# Nanobody mutations against magnesium-dependent phosphatase-1

The surface this nanobody covered on magnesium-dependent phosphatase-1, from the PVC group, was mostly loops, with clustered aspartates, several arginines and a hydrophobic patch. Effects on binding, like the structures behind them, came from computation rather than experiment.

Target sequence: MSRRIIFLDIDGVLNHWSSPPAPLYFPCDPANVACFNRLVATAGAEIVVSSDWRNIMSWERLCTILVQHGVSGEFVGKTPSLDREGPFDRRPIRGHEVDLWLKEERFEGEFVILDDRGDLEPHGHRLVRTDPEVGLVEADVQRAMQLLGGATDERNNVVDSPLLQNVRDDDL

Starting nanobody: QVQLVESGGGLVQPRGSLRLSCAASGFTGMIKYMSWYRQAPGKEREMVSTIYFRVPFTNYSDSVKGRFTISRDNAKNTVYLHMNSLKPEDTAVYYCNADLTDDYPWGQGTQVTVSS

Structure prediction before any mutation:
């Protein structure tokens, strides 16, 4: 069975603008986390953190906070960090950080990126872009499952499950 | 139009203090973080301090730890850099930068000069 990776942003994915102001829901919204946990469990995916949070606290502290807020699944690492090279550097840094992780790990499995940013080149085709007004919702879970190749079955077939039966792209 | 406007720079004696301000306007959505950078003549731009809006966390370069404090006023979308115990090597143009999701605006900078 090939590995499946979810590259996980936090702000705008596991929380959103409409959530109560911090610290009341700090740092995660329970509804978004519930959606994420269903995705991880259904896909059998491992988690790589791509959020800016990976740069502001230790890895151990970050994982502890996420678990304390109910995030489940296997945290296997974080993407490397790139700095912009000046005020005119318009590179889609987040996408290149994901790209570096894939290359350094020599990863050849399926992956999806959960992020509210739109500039995930060169991996924009693997992006499930959340609406930061609401964070990760069931429609996003269904799109992520489609990209990952369905529930934990053969990669060539979409598993027929309640979460997958309503996956459609018509709302894009 | 997204705008970041810095202010508060000036000429100060060694061991003196200044407060820089950076006000953000013209954006939609939420600020994820704001940072101060500085660039001295002939040197590369370097990060000074960052404040995150969704977590209670700040970051400082080693060269300013214990001397500078970053803070924010969410009602005004404004970030402050309180600079104490200033040294001639702190002389630089100080720039404000923000992460507004798909836009990473920079301010035009404010000069800080610490007399030698």
């Amino acid at each position: 069975m090939s590995r499946r990776i979810i590259f996980l942003d936090i702000d705008g994915v596991l929380n959103h603008w409409s959530s109560p102001p911090a610290p009341l829901y700090f740092p995660c919204d329970p509804a978004n986390v519930a959606c994420f946990n269903r995705l991880v469990a259904t896909a059998g995916a491992e988690i790589v953190v791509s959020s800016d949070w990976r740069n502001i606290m230790s890895w151990e502290r970050l994982c502890t906070i996420l678990v304390q807020h109910g995030v489940s699944g296997e945290f296997v690492g974080k993407t490397p960090s790139l700095d912009r090279e000046g005020p005119f550097d318009r590179r889609p840094i987040r996408g290149h950080e994901v790209d570096l992780w894939l290359k350094e790990e020599r990863f050849e499995g399926e992956f999806v990126i959960l992020d509210d940013r739109g500039d995930l080149e060169p991996h924009g085709h693997r992006l499930v872009r959340t609406d930061p007004e609401v964070g990760l919702v069931e429609a996003d879970v269904q799109r992520a499952m489609q990209l990952l190749g369905g529930a934990t079955d053969e990669r060539n077939n979409v598993v027929d499950s309640p979460l997958l039966q309503n996956v459609r792209d018509d709302d894009l | 139009q997204v705008q970041l406007v810095e202010s508060g720079g000036g000429l100060v004696q060694p061991r003196g203090s200044l407060r820089l301000s950076c006000a953000a306007s013209g954006f939609t959505g939420m600020i994820k973080y704001m940072s101060w950078y500085r660039q001295a003549p002939g040197k590369e731009r370097e990060m000074v301090s960052t404040i995150y809006f969704r977590v209670p966390f700040t970051n400082y370069s080693d060269s300013v730890k214990g001397r500078f404090t970053i803070s924010r006023d969410n009602a005004k979308n404004t970030v402050y850099l309180h600079m104490n115990s200033l040294k001639p090597e702190d002389t630089a143009v100080y720039y404000c930068n923000a992460d507004l999701t798909d836009d990473y605006p920079w301010g035009q900078g404010t000069q800080v000069t610490v007399s030698s």

Numbering runs sequentially along each chain, not by an antibody scheme. At the start, the binder's CDR1 reached the target's Asp9, Asp11, Asp52 and Asp116, CDR2 covered its hydrophobic Phe26, Trp53 and Ile56, and CDR3 ran past its Arg117 and Arg129. The starting design served as the first lead.

## Met30Gly/Asp99Gly/Tyr104Asp

Met30Gly/Asp99Gly/Tyr104Asp ranked worse than the starting design. In CDR1, Met30 had packed on the target's Trp17; in CDR3, Asp99 had formed a salt bridge with target Arg117 and Tyr104 had rested on target Arg84. No reliable pose emerged, and no single mutation could be blamed.

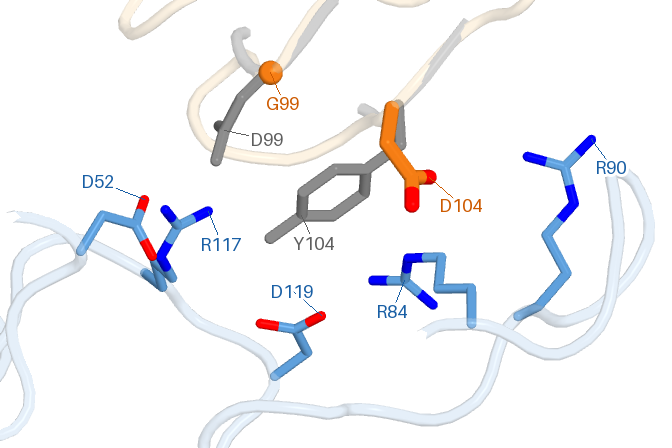
Tyr104Asp and Asp99Gly overlaid on the earlier pose near target Asp52, Arg84 and Arg117, with old side chains gray, new ones orange and target residues blue. Throughout, dashed lines are the polar contacts of just the one model drawn; the discussion ignores those that don't recur across predictions.

## Gly29Lys/Asp99Arg/Asp102Ser

Predicted affinity fell with Gly29Lys/Asp99Arg/Asp102Ser, and the binder's placement became uncertain. Gly29 had only grazed target Trp17, but Asp99 and Asp102 had paired with target Arg117 and Arg129. Removing those acids while adding positive charge probably suited this basic stretch poorly.

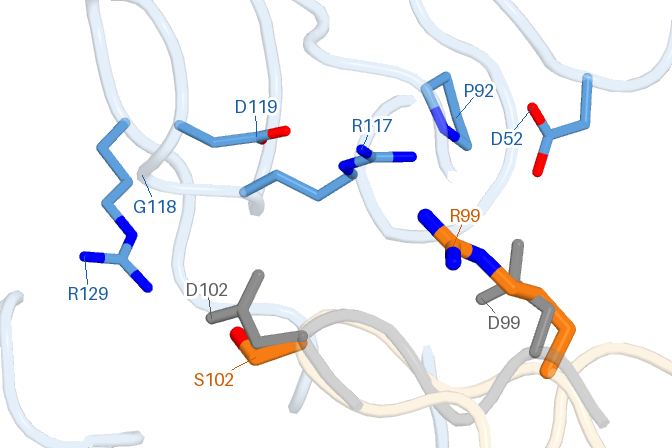
Asp99Arg and Asp102Ser beside target Asp52, Arg117 and Arg129.

## Thr101Ile/Asp102Tyr

The CDR3 pair Thr101Ile/Asp102Tyr scored below the current lead, without a dependable pose. Thr101 had packed on target Asp116 and Arg117, while Asp102 had bonded to the target's Gly118 backbone and Arg129. Tyrosine could not replace that salt bridge, though isoleucine may also have contributed.

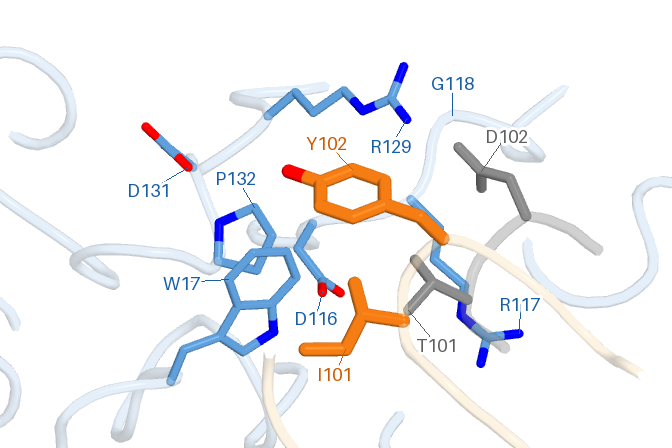
Thr101Ile and Asp102Tyr near target Asp116, Arg117, Gly118 and Arg129.

## Thr101Tyr

On its own, Thr101Tyr was computed to be unfavorable and left the binding mode unresolved. Besides packing, Thr101 had hydrogen-bonded through its backbone to target Arg117. A large ring may have suited this polar stretch less well than compact threonine.

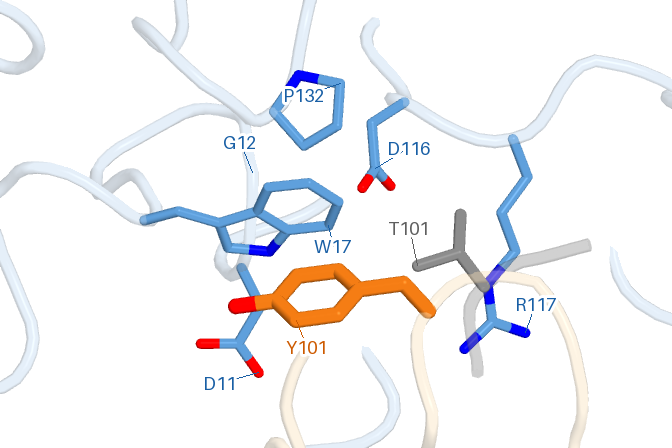
Thr101Tyr near target Trp17, Asp116 and Arg117.

## Phe57Trp/Tyr104Asn

Phe57Trp/Tyr104Asn ranked about level with the current lead and was not kept. In a shifted pose, CDR2 position 57 traded target Ile56 for target Phe26 and Met57, and position 104 traded packing on target Arg84 for a hydrogen bond to Arg117. Binder Tyr52 gained packing on target Asp11, but binder Lys32, Arg54 and Thr101 lost hydrogen bonds, so the changes seemed to cancel.

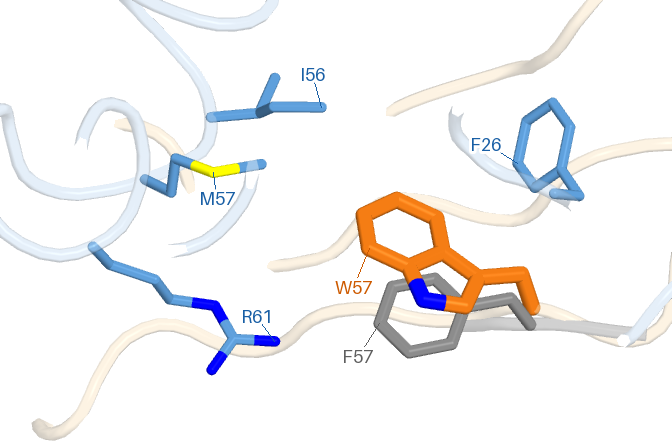
Phe57Trp near target Phe26, Ile56 and Met57, with the old binder overlaid on the new pose.

## Thr101Gly

Thr101Gly was expected to reduce affinity, and the complex could not be modelled with confidence. Glycine had no side chain to pack on target Asp116 and Arg117 and may have loosened CDR3. Threonine had now outranked both a larger and a smaller replacement.

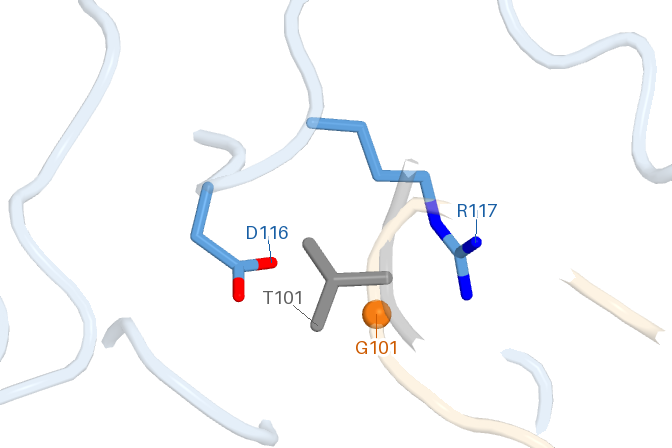
Thr101Gly beside target Asp116 and Arg117.

## Tyr52Arg/Arg54Glu

With Tyr52Arg/Arg54Glu in CDR2, predicted affinity dropped and no clear pose remained. Binder Tyr52 had packed on target Ile56, and Arg54 had hydrogen-bonded to the target's His16 backbone. Arginine was a doubtful partner for isoleucine, and glutamate could neither donate that bond nor complement nearby target Asp11.

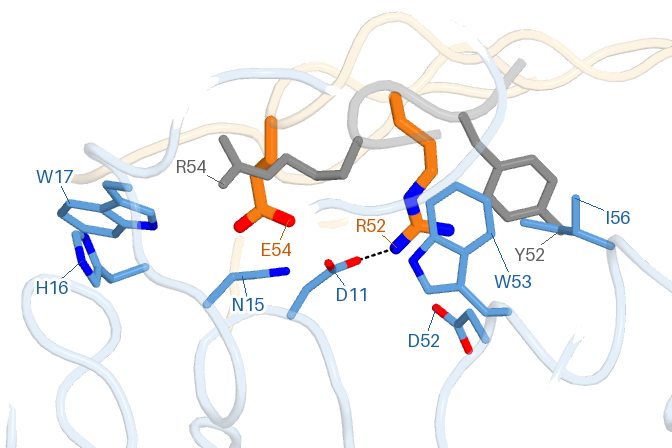
Tyr52Arg and Arg54Glu near target Asp11, His16, Trp53 and Ile56.

## Lys32Leu/Tyr33Phe/Tyr52Arg

The Lys32Leu/Tyr33Phe/Tyr52Arg candidate ranked worse and lacked a trustworthy pose. Lys32 had formed salt bridges with target Asp9 and Asp116 and a hydrogen bond to the Asp11 backbone, none of which leucine could supply. That was a plausible cause, but Tyr33, which packed on target Asp52, also lost its hydroxyl, and arginine again replaced the ring against target Ile56.

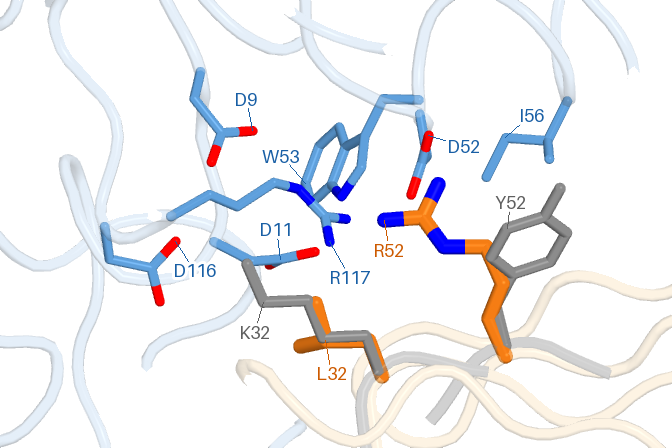
Tyr52Arg and Lys32Leu overlaid on the earlier pose near target Asp9, Asp11, Ile56 and Asp116.

## Met30Gly

Met30Gly alone scored above the starting design and became the current lead. Position 30 lost its packing on target Trp17, while the binder's framework gained contacts: Arg45 with target Gly86, and Tyr95 with target Pro87. The binder may have settled differently, since the local loss did not explain the gain.

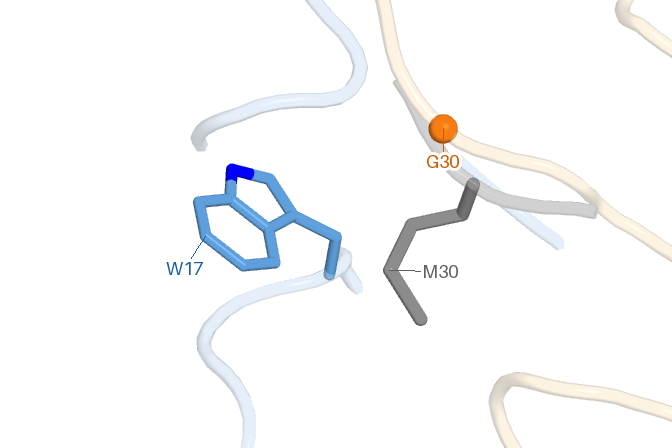
Met30Gly beside target Trp17.

## Thr58Ala

Thr58Ala, in CDR2 of the Gly30 lead, was computed to be unfavorable, with no convincing pose. Thr58 had made no lasting contact with the target, so the contacts offered no explanation.

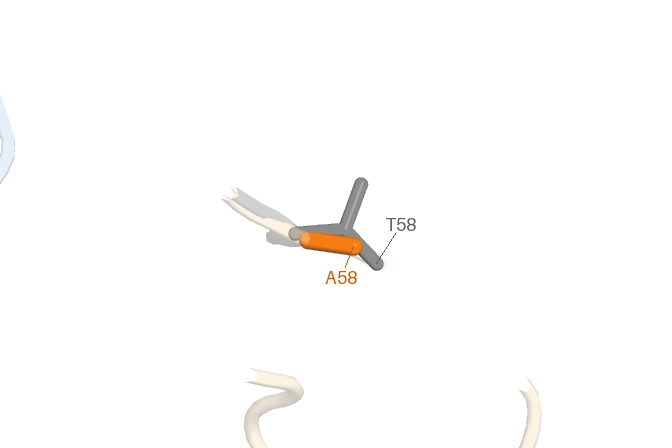
Thr58Ala overlaid on the earlier pose, with no target residue close enough to draw.

## Phe57Ile

Predicted affinity declined with Phe57Ile. In the current lead, binder Phe57 had packed on target Met57, whereas isoleucine made no stable contact, and the new framework contacts with target Gly86 and Pro87 disappeared. The shorter, branched side chain apparently lacked the ring's reach.

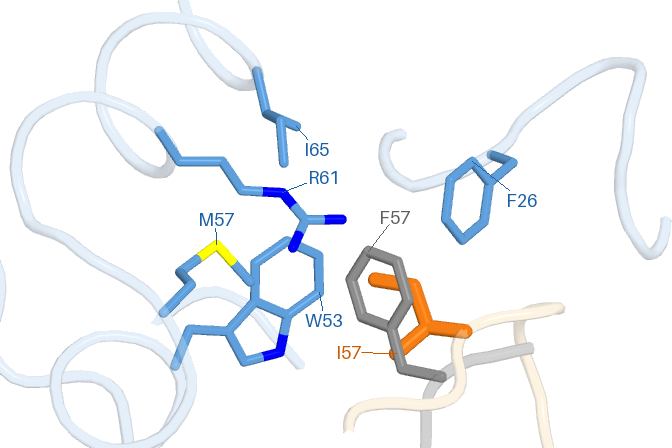
Phe57Ile near target Phe26, Trp53, Met57 and Ile65.

## Gly30Met/Tyr33Asn/Tyr52Leu

Gly30Met/Tyr33Asn/Tyr52Leu ranked far better and took over as the current lead. Restored Met30 packed on target Trp17 again, Asn33 kept tyrosine's hydrogen bond to target Asp52 with less bulk, and Leu52 packed on target Trp53 as well as Ile56.

Binder Thr50, Arg54 and Asn59 gained contacts with target Ile56, Asp11 and Asn55 respectively, while binder Arg45, Tyr104 and Trp106 lost some. Replacing the tyrosines with smaller residues may have let CDR2 sit closer, but no mutation could be credited individually.

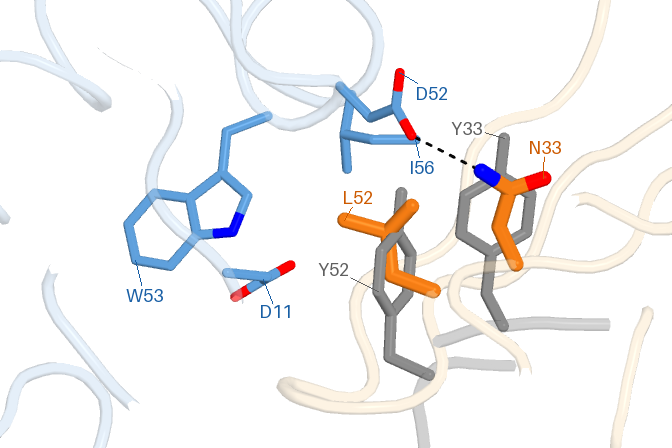
Tyr52Leu and Tyr33Asn near target Asp11, Asp52, Trp53 and Ile56.

## Thr58Ala/Asp103Thr

Thr58Ala/Asp103Thr left predicted affinity essentially unchanged and was not carried forward. Position 58 only brushed target Ile56 before and after, and Thr103 gave up Asp103's salt bridge with target Arg90. That bridge seemed dispensable, and the earlier cost of Thr58Ala appeared to depend on context.

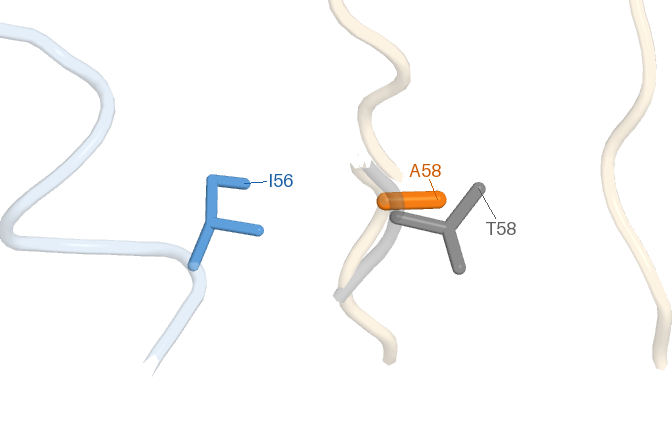
Thr58Ala beside target Ile56.

## Asn33Ser/Thr101Tyr

Asn33Ser/Thr101Tyr scored below the current lead. The shorter Ser33 lost the hydrogen bond to target Asp52. Tyr101 was accommodated this time, keeping the backbone bond to target Arg117 but exchanging packing there for packing and a hydrogen bond with target Asp116. Either mutation could have been responsible.

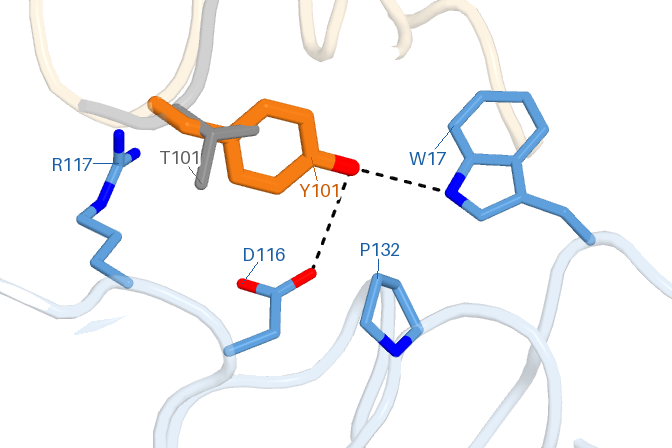
Thr101Tyr near target Trp17, Asp116 and Arg117.

## Thr58Ile/Pro105Ala

Thr58Ile/Pro105Ala was expected to enhance affinity and became the current lead. Before and after, position 58 only skimmed target Ile56, as did CDR3 position 105 with target Arg90. Elsewhere, binder Met30 gained packing on target Pro132 and Glu133, and Lys32 on target Asp116, while binder Thr101 and Tyr104 lost contacts with target Arg117. The benefit was probably indirect, perhaps through loop shape, and could not be assigned to either mutation.

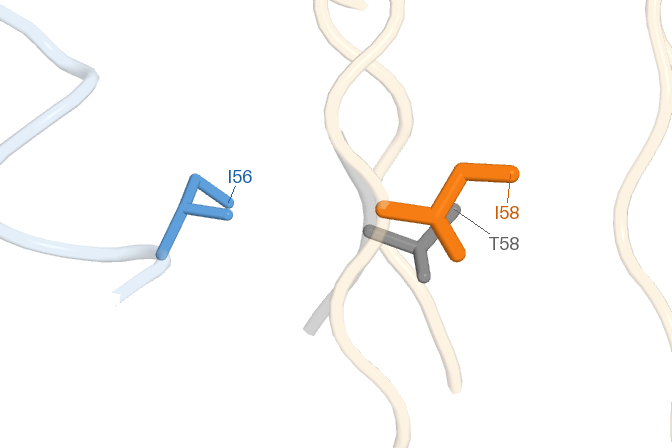
Thr58Ile beside target Ile56.

## Arg54Gly

Predicted affinity fell sharply with Arg54Gly. Arg54 had packed on target Asp11, His16 and Trp17 and hydrogen-bonded to the His16 backbone, whereas glycine scarcely reached Asp11. The recently gained packing by binder Met30 and Lys32 also vanished, suggesting that the long arginine helped seat CDR1 too.

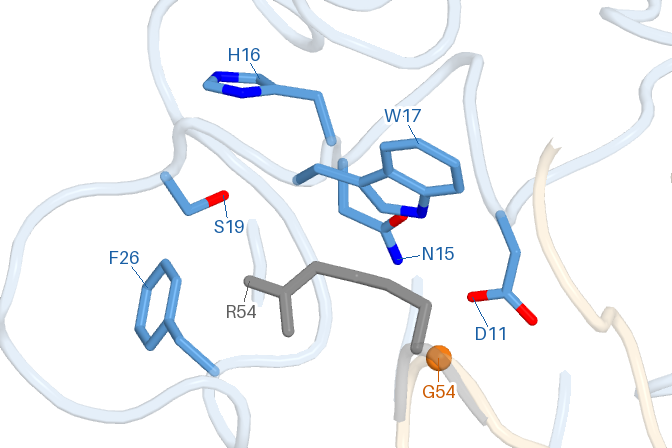
Arg54Gly near target Asp11, His16 and Trp17.

## Met30Arg/Asn33Tyr/Phe57Tyr

Met30Arg/Asn33Tyr/Phe57Tyr ranked far worse and gave no credible pose. Met30 had packed on target Trp17, Pro132 and Glu133, Asn33 had bonded to target Asp52, and Phe57 had nestled against target Trp53, Ile56, Met57 and Ile65. Added charge at 30, renewed bulk at 33 or a hydroxyl in the hydrophobic patch could each have interfered.

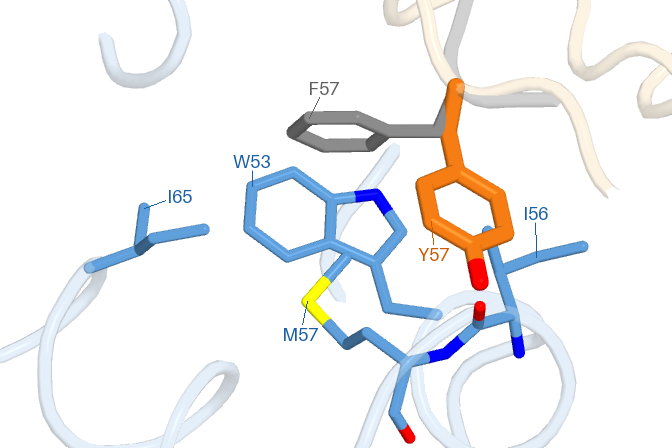
Phe57Tyr overlaid on the earlier pose near target Trp53, Ile56, Met57 and Ile65.

## Final design and target preferences

The best design carried Tyr33Asn/Tyr52Leu/Thr58Ile/Pro105Ala, with Met30 restored. It ranked far better than the start, and its interface was predicted with confidence.

Final nanobody: QVQLVESGGGLVQPRGSLRLSCAASGFTGMIKNMSWYRQAPGKEREMVSTILFRVPFINYSDSVKGRFTISRDNAKNTVYLHMNSLKPEDTAVYYCNADLTDDYAWGQGTQVTVSS

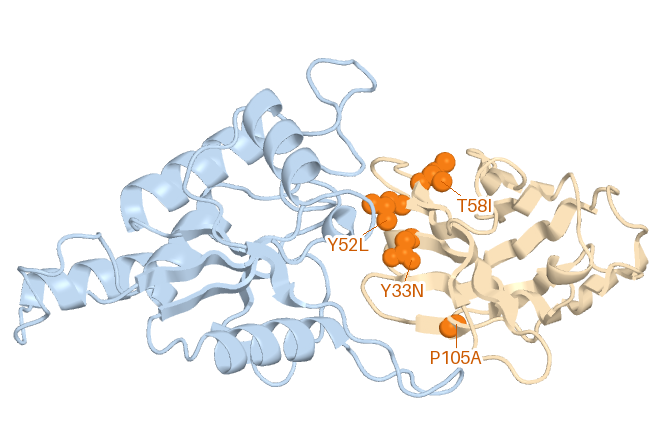
The final complex, with the target pale blue, the binder pale orange and side chains differing from the start as orange spheres.

The predictions favored hydrophobic binder residues, Leu52, Val55, Pro56 and Phe57, over the target's Phe26, Trp53 and Ile56 patch. Toward the target's aspartates, they favored Lys32 for Asp9 and Asp116, a compact hydrogen-bonding Asn33 for Asp52, and a long Arg54 along Asp11, His16 and Trp17. In CDR3, they favored small, polar Thr101, with acidic Asp99 and Asp102 facing target Arg117 and Arg129. The preferences at 32, 33, 52, 99 and 102 rested on combined mutations, and binder Val55 and Pro56 were never varied.

Binder positions 30 and 58 depended on context, with the best design using methionine and isoleucine. The predictions argued most directly against glycine at 54, isoleucine at 57, and glycine or tyrosine at 101. Less directly, they argued against arginine at 52 and against removing the charge at 32, 99 or 102.